Interviewer: This site on the bacterial peroxide stress protein YaaA mixes hydrophobic side chains with charged ones, so a binder must cover greasy surface without stranding polar groups away from water.

The target sequence is: MKKLLILSCGRRKRPNKGIIRAIDRYDGGWHRVVRKRVFSDDRIDDVDVVILSGRYGLISADYLIPYYEEQEPHRRLREKREEIHRSLRKLIETENYGEIYLLMGSEFKGVVDGAIPKSVDVVFCNGGYGEKMSHFIEWLHR

The starting nanobody is: QVQLVESGGGLVQAGGSLRLSCAASGSLADYDQLGWYRQAPGKQRELVAAIIDNVEIFYADSVKGRFTLSRDNAKNTVYLQMNSLKPEDTAVYYCNVVHPLAYWGQGTQVTVSS

The two are predicted to dock like this:
């Protein structure tokens, strides 16, 4: 049964010209970890990775996006909540995930509240950065 | 789920041409982005060319003027015409489509000899 990893977007972005993958464009601490741990040369294939984007909605880590500025990503995500819910519900119905890991700050978790069926295990760590890191790495290798 | 099958790779001398095809099992019109990527041994997979929003075509700087991306929606096929090939173009070439997940083909090897 496949695993789903959900990241949030953020303000920090790599300045590369043209279009690049969303996972390469967003440059927060968690994006860097996921690039290293999931998108290495020995890419982990049993985890799908999506990003909550205030500009683009629910997108694949591989979705190509340009550089852009956004000062209030939380507000943009709240504005897109219903769209994100529809997209997420459709994705879950189609792909039969057993677990969904939320790798994000607690302030972003509310964006997906109510979109995930009770039959799916939702995994979220409320600890600090180091605790979240250890928890995520352990989950990734289960 | 869409399945993608790349073809048209092979061995070619520098300066030569190849045309890659990516046949999709479903309608290409259902996807926001269609693209070609390549991966050389020991390197990260990199974007070569993409169609975004069904109209805008992007090319990596290293291939501009030499490669042409096109599609045929009636045949559910994406093409990459590669001209003036160089040894540094040697890689496995992958196509993908995105909505909202990315779906990838198995790849086709392109080898450019000097």
């Amino acid at each position: 049964m496949k695993k789903l990893l959900i990241l949030s977007c953020g303000r920090r972005k790599r300045p590369n010209k043209g279009i690049i993958r969303a996972i390469d464009r967003y440059d927060g601490g968690w994006h860097r970890v996921v690039r290293k741990r999931v998108f290495s040369d020995d890419r982990i294939d049993d985890v799908d990775v999506v990003i909550l984007s205030g500009r683009y909605g629910l997108i694949s880590a591989d979705y190509l996006i340009p550089y852009y500025e956004e000062q209030e990503p939380h507000r943009r995500l709240r504005e897109k909540r219903e769209e994100i819910h529809r997209s997420l519900r459709k994705l879950i119905e189609t792909e039969n995930y057993g677990e969904i890991y939320l790798l994000m700050g607690s302030e972003f978790k509310g964006v997906v509240d109510g979109a995930i069926p009770k039959s799916v295990d939702v995994v979220f760590c409320n600890g600090g950065y180091g605790e979240k890191m250890s928890h995520f790495i352990e989950w990734l290798h289960r | 789920q869409v399945q993608l099958v790349e073809s048209g790779g092979g061995l070619v001398q520098a300066g030569g041409s190849l045309r890659l095809s990516c046949a999709a099992s479903g309608s290409l019109a259902d996807y926001d982005q269609l693209g070609w990527y390549r991966q050389a041994p020991g390197k990260q997979r990199e974007l070569v060319a993409a169609i975004i929003d069904n109209v805008e075509i992007f090319y990596a700087d290293s291939v501009k003027g030499r490669f042409t991306l096109s599609r045929d929606n009636a045949k559910n096929t994406v093409y990459l015409q590669m001209n003036s090939l160089k040894p540094e173009d040697t890689a496995v070439y992958y196509c993908n489509v995105v909505h909202p997940l990315a779906y990838w083909g198995q790849g086709t090897q392109v080898t450019v000899s000097s």

How are its variants judged?

Designer: Each is compared with the reference, the best design so far. All structures and binding changes are computed predictions, with nothing measured. Numbering is sequential along each chain and follows no antibody scheme.

Interviewer: What does Q33I+A102S do, in CDR1 and CDR3?

Designer: It is predicted to weaken binding greatly. In the reference, binder Gln33 lies against target Tyr63 and Leu64 and hydrogen-bonds to the Leu64 backbone, while binder Ala102 rests on target Asp62. The variant cannot be placed reliably, and this pairing does not separate the mutations' effects.

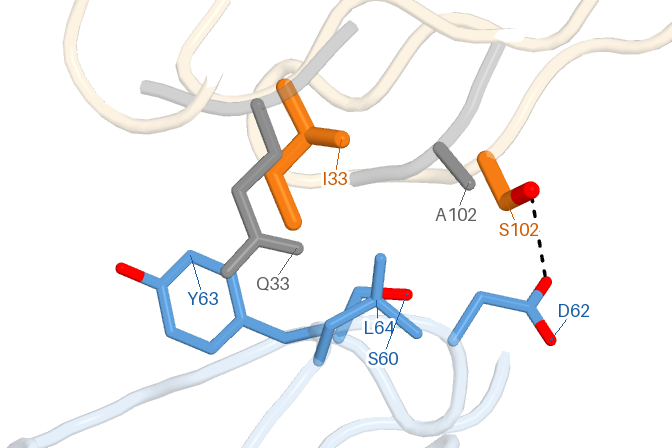
Q33I+A102S is shown with old side chains in gray, new ones in orange, and target Ser60, Asp62, Tyr63 and Leu64 in blue. Each close-up shows one of several predicted models, with close polar atoms joined by dashes; a bond that most other predictions lack is treated as absent in the text.

Interviewer: And D32L, in CDR1?

Designer: Predicted binding is weaker. Binder Asp32 only grazes target Tyr63, whereas leucine settles against it, and binder Arg45 is no longer near the like charge of target Arg43. Both changes look helpful, so the contacts don't explain the result.

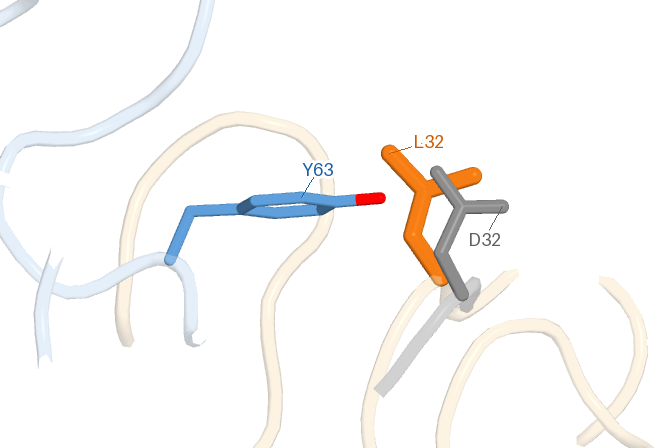
D32L is shown beside target Tyr63.

Interviewer: What about F58L, in CDR2?

Designer: The calculation disfavors it. Leucine still meets target Ile19, as phenylalanine does, but binder Leu47 and Ile52 both lose that residue. The cost may come from rearranged packing around it.

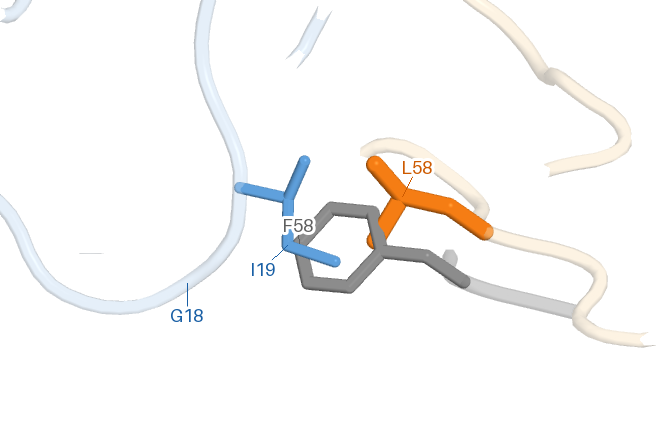
F58L is shown with target Gly18 and Ile19.

Interviewer: How does Q33I+I52L fare?

Designer: It underperforms badly in silico. It removes the glutamine's hydrogen-bonding amide and reshapes a CDR2 side chain that rests on target Ile19. No dependable complex emerges, so the new contacts are unknown.

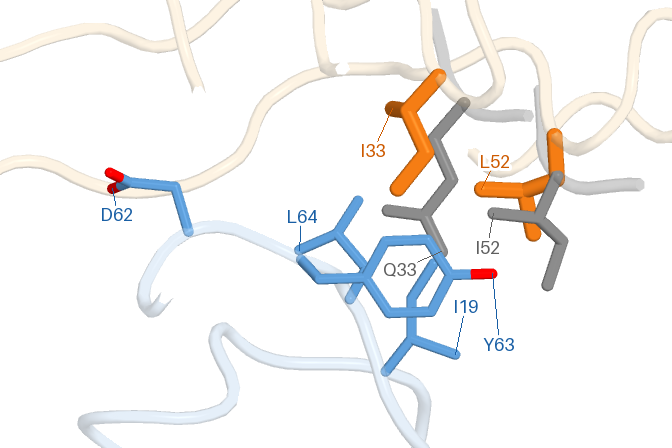
Q33I+I52L is shown with target Ile19, Asp62, Tyr63 and Leu64.

Interviewer: And F58Y?

Designer: Predicted binding is about the same, so the starting design remains the reference. Tyrosine keeps an aromatic ring against target Ile19, and its hydroxyl brings no evident benefit.

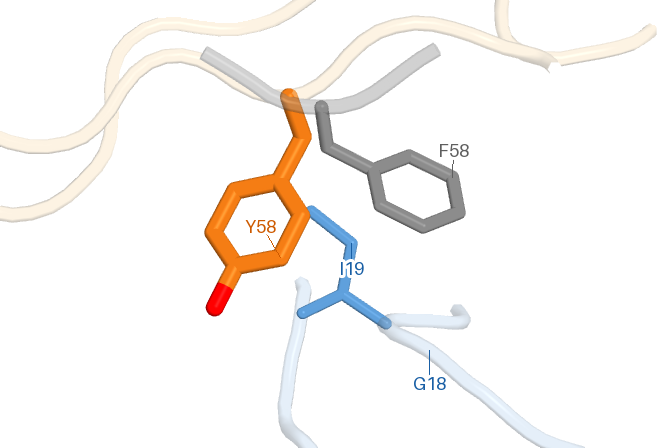
F58Y is shown with target Gly18 and Ile19.

Interviewer: What happens with Q33W?

Designer: Predicted binding is far weaker, with no trustworthy placement of the binder. Tryptophan is bulky and rigid, and probably cannot reproduce glutamine's hydrogen bond to the backbone of target Leu64.

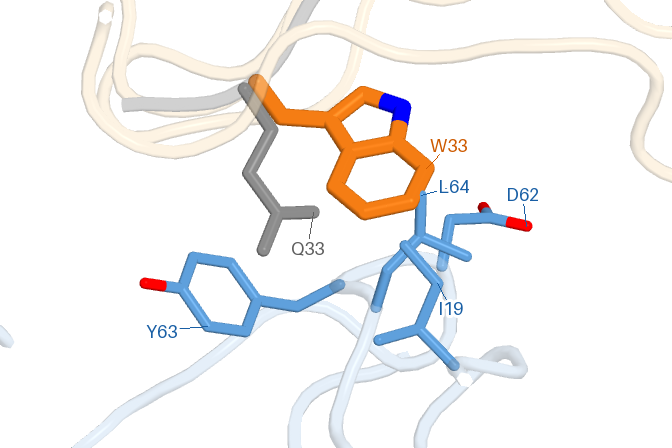
Q33W is laid onto the earlier design's pose, with target Ile19, Asp62, Tyr63 and Leu64.

Interviewer: And Q33L?

Designer: It is strongly disfavored by the calculation, and the binding geometry is again uncertain. Leucine is close to glutamine in size, so bulk alone seems an unlikely cause. I infer that the amide matters, since a backbone polar group covered by a binder needs a partner to replace water.

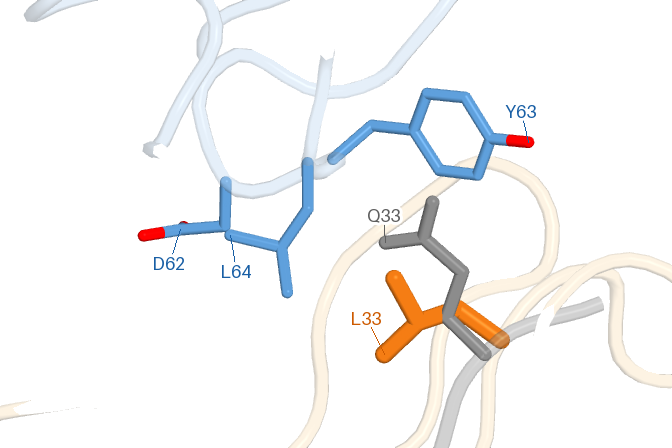
Q33L is shown with target Asp62, Tyr63 and Leu64.

Interviewer: What does L101I do, in CDR3?

Designer: It is predicted to strengthen binding and becomes the reference. Both isomers contact target Asp48, Leu91 and Glu95, but isoleucine branches nearer the backbone and may fit that surface better. Elsewhere, binder Asp32 now rests against target Tyr63, while binder Leu47 leaves target Ile19.

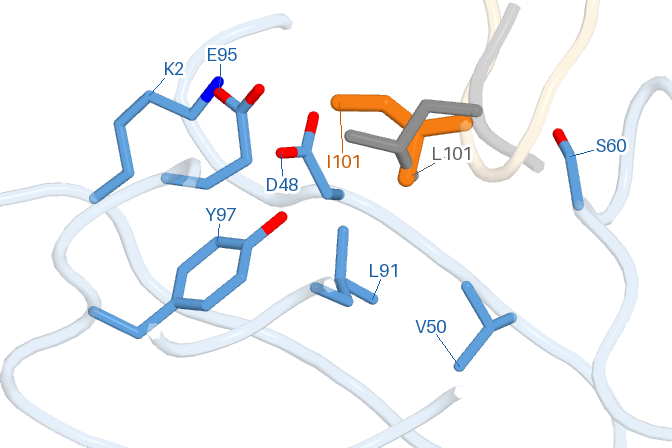
L101I is shown among target residues including Asp48, Leu91 and Glu95.

Interviewer: And V98W, in the same loop?

Designer: Predicted binding is much weaker. Binder Val98 sits against target Tyr63, and with tryptophan there is no reliable complex to inspect. The large ring system plausibly overfills a space suited to valine.

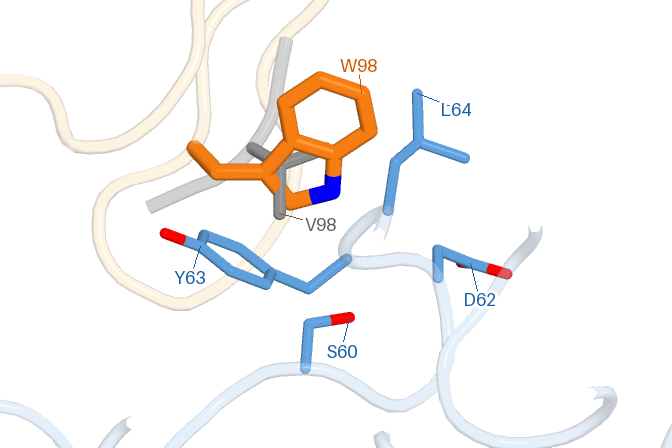
V98W is shown with target Ser60, Asp62, Tyr63 and Leu64.

Interviewer: How about P100T, also in CDR3?

Designer: The calculation favors it, and it joins L101I in the reference. Threonine keeps proline's contact with target Leu91 and the backbone-to-backbone hydrogen bond with target Ser60, and also reaches target Leu58. Binder Trp104 picks up contact with target Asp62. Removing the proline ring may let the loop settle more closely.

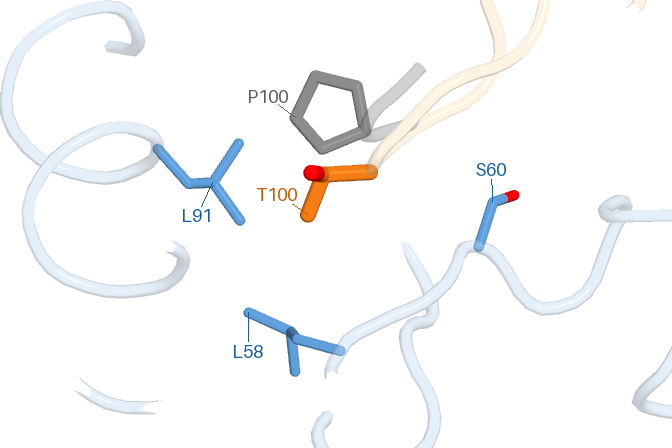
P100T is shown with target Leu58, Ser60 and Leu91.

Interviewer: What comes of V55G+F58V, both in CDR2?

Designer: The pair outperforms the reference in silico and is carried forward. Binder position 55 has no consistent target contact before or after, and Val58 merely brushes target Ile19, which the phenylalanine rests on. Binder Ile52 also leaves Ile19, while binder Asp53 gains a hydrogen bond to target Tyr63. The loop may be trading hydrophobic packing for a polar contact, but neither mutation can be credited alone.

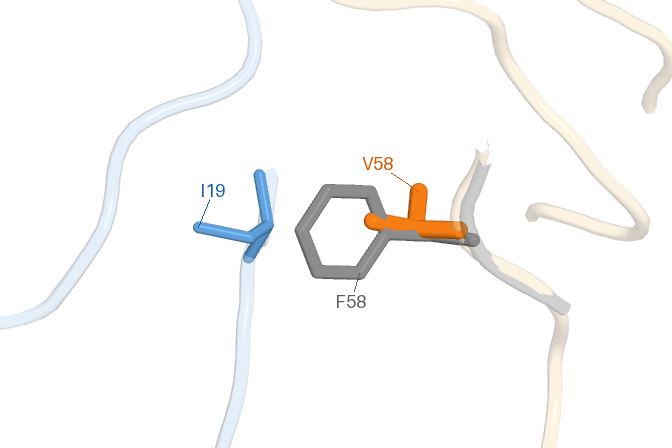
F58V is shown beside target Ile19.

Interviewer: And D32S?

Designer: Predicted binding is essentially unchanged, so aspartate stays. The smaller serine gives up most of the contact with target Tyr63, while binder His99 gains a backbone hydrogen bond with the backbone of target Ser60. Those changes may offset each other.

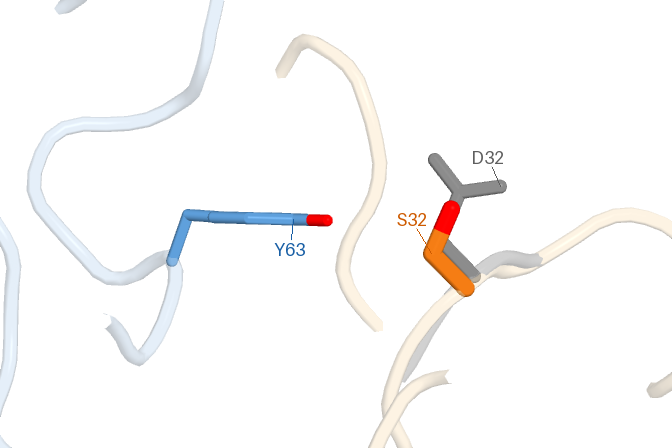
D32S is shown beside target Tyr63.

Interviewer: What about N96H, at the base of CDR3?

Designer: It underperforms in silico. Asparagine has no persistent target contact, and histidine only skims target Asp62. Binder Trp104 loses its contact with Asp62, although binder Tyr37 gains one with target Arg21. The larger histidine may disturb the tryptophan's seating.

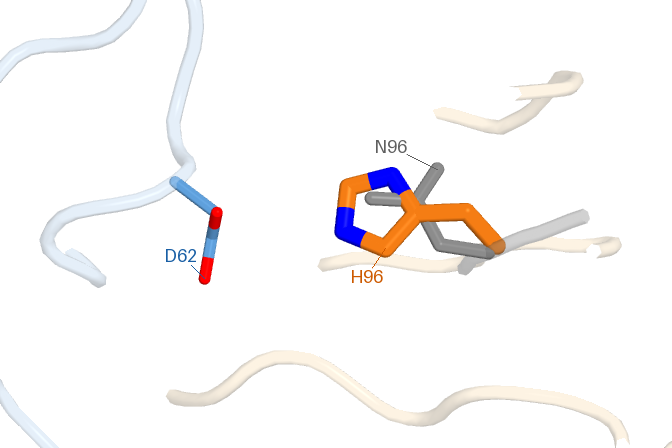
N96H is shown beside target Asp62.

Interviewer: How does Q33L behave in the current reference?

Designer: It is predicted to weaken binding, though here the complex can be interpreted. Leucine keeps the packing against target Tyr63 and Leu64 but cannot hydrogen-bond to the backbone. Binder Leu47 loses target Leu64, and binder Trp104 loses target Asp62. New contacts, from binder Gln44 to target Asp41 and from binder Ile52 and Val58 to target Ile19, apparently don't compensate. That supports a role for the amide.

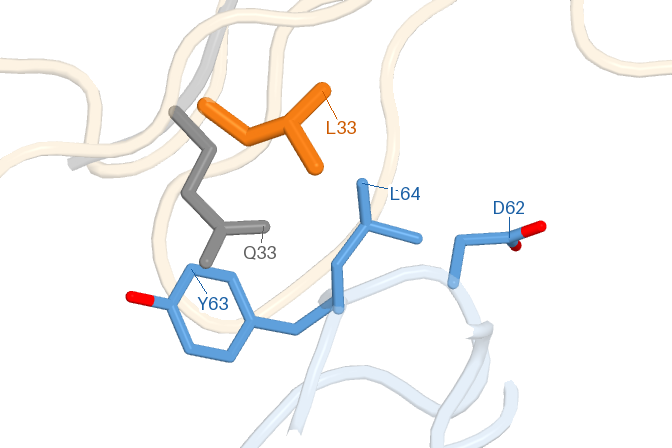
Q33L is shown with target Asp62, Tyr63 and Leu64.

Interviewer: And D53E+Y103D, in CDR2 and CDR3?

Designer: The calculation rates it about level, and neither mutation is kept. Binder Glu53 scarcely reaches target Tyr63, losing aspartate's hydrogen bond, and binder Asp103 loses tyrosine's packing and hydrogen bond with target Glu95. Meanwhile binder Asp30 forms a salt bridge with target Lys90, binder Asp32 hydrogen-bonds to Tyr63, and binder Val98 meets target Asp62. These may make up the difference.

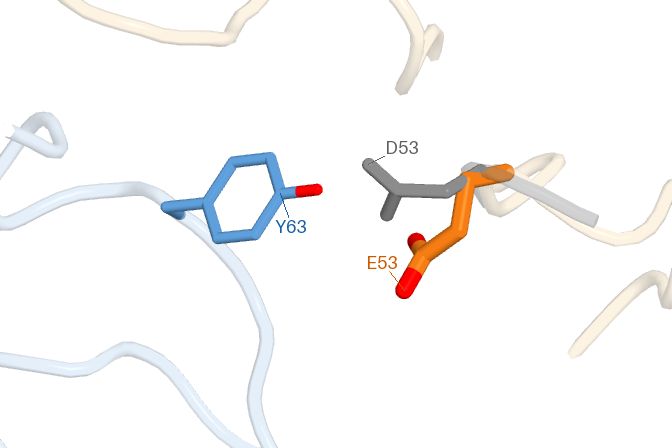
D53E is shown beside target Tyr63.

Interviewer: What does I101D do?

Designer: Predicted binding is weaker. Aspartate retains contact with target Leu91 but loses isoleucine's packing against target Asp48 and Glu95, and puts a negative charge near Glu95. Repulsion and the cost of shedding water are likely causes. Binder Asp53 and Ala102 also lose contacts, while binder Gln1, Asp30 and Asp32 gain polar ones.

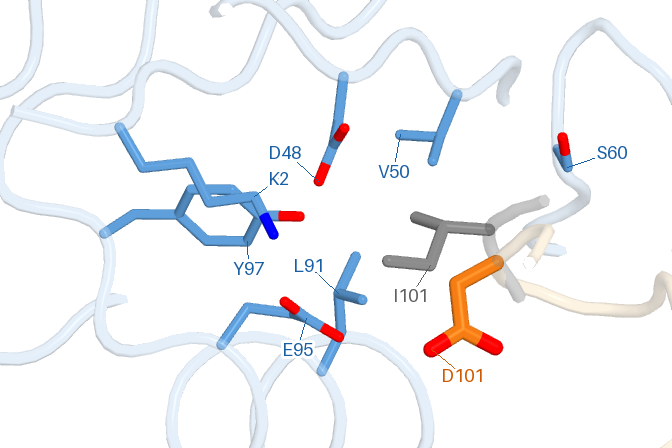
I101D is shown among target residues including Asp48, Leu91 and Glu95.

Interviewer: And Y103H?

Designer: It makes little difference in silico, so tyrosine stays. Histidine makes only glancing contact with target Glu95, without tyrosine's hydrogen bond, and binder Asp32 replaces Asp53 as the hydrogen-bond partner of target Tyr63. Binder Asp30 again pairs with target Lys90, and binder Val98 meets target Asp62, suggesting that the interface can redistribute these contacts.

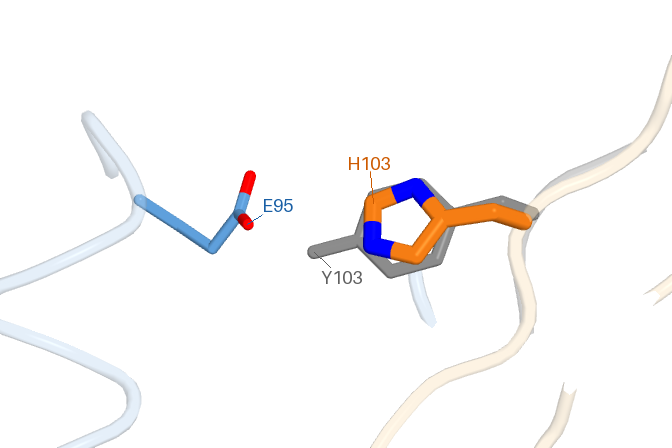
Y103H is shown beside target Glu95.

Interviewer: Which design comes out best overall?

Designer: The one carrying V55G+F58V+P100T+L101I. Its predicted binding is far stronger than the starting design's, and its interface is modelled with confidence.

Its sequence is: QVQLVESGGGLVQAGGSLRLSCAASGSLADYDQLGWYRQAPGKQRELVAAIIDNGEIVYADSVKGRFTLSRDNAKNTVYLQMNSLKPEDTAVYYCNVVHTIAYWGQGTQVTVSS

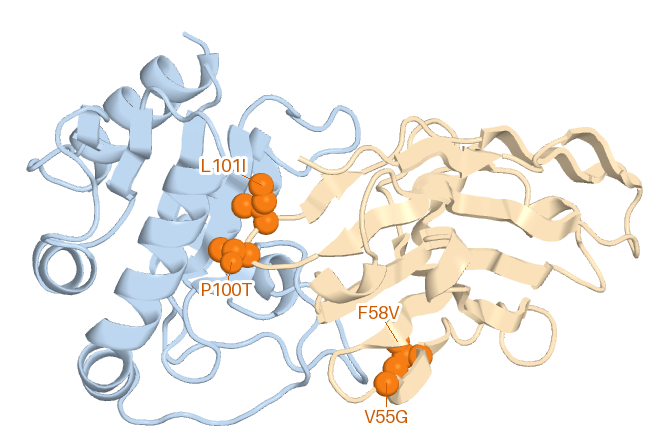
The whole final complex is shown with the target in pale blue, the binder in pale orange, and side chains that differ from the start as orange spheres.

Interviewer: So what does this target want from a binder?

Designer: The predictions favor close packing around hydrogen bonds to the target's backbone. At binder position 33 they prefer glutamine, which lies against target Tyr63 and Leu64 while bonding to the Leu64 backbone. In CDR3 they favor compact Val98 against target Tyr63, Thr100 against target Leu58 and Leu91 with its backbone bonded to Ser60, and branched, uncharged Ile101 against target Asp48, Leu91 and Glu95. Binder Ala102 and Trp104 cover target Asp62, though no variant isolates their contributions.

In CDR2, Gly55 and Val58 are favored as a pair, while leucine alone at 58 is disfavored, so no simple size rule applies. The hydrogen bonds from binder Asp53 and Tyr103 appear replaceable, and position 32 accepts aspartate or serine.

The calculations argue against hydrophobic replacements for binder Gln33, leucine at 32, histidine at 96, tryptophan's bulk at 98, and a negative charge at 101, beside the target's acidic residues.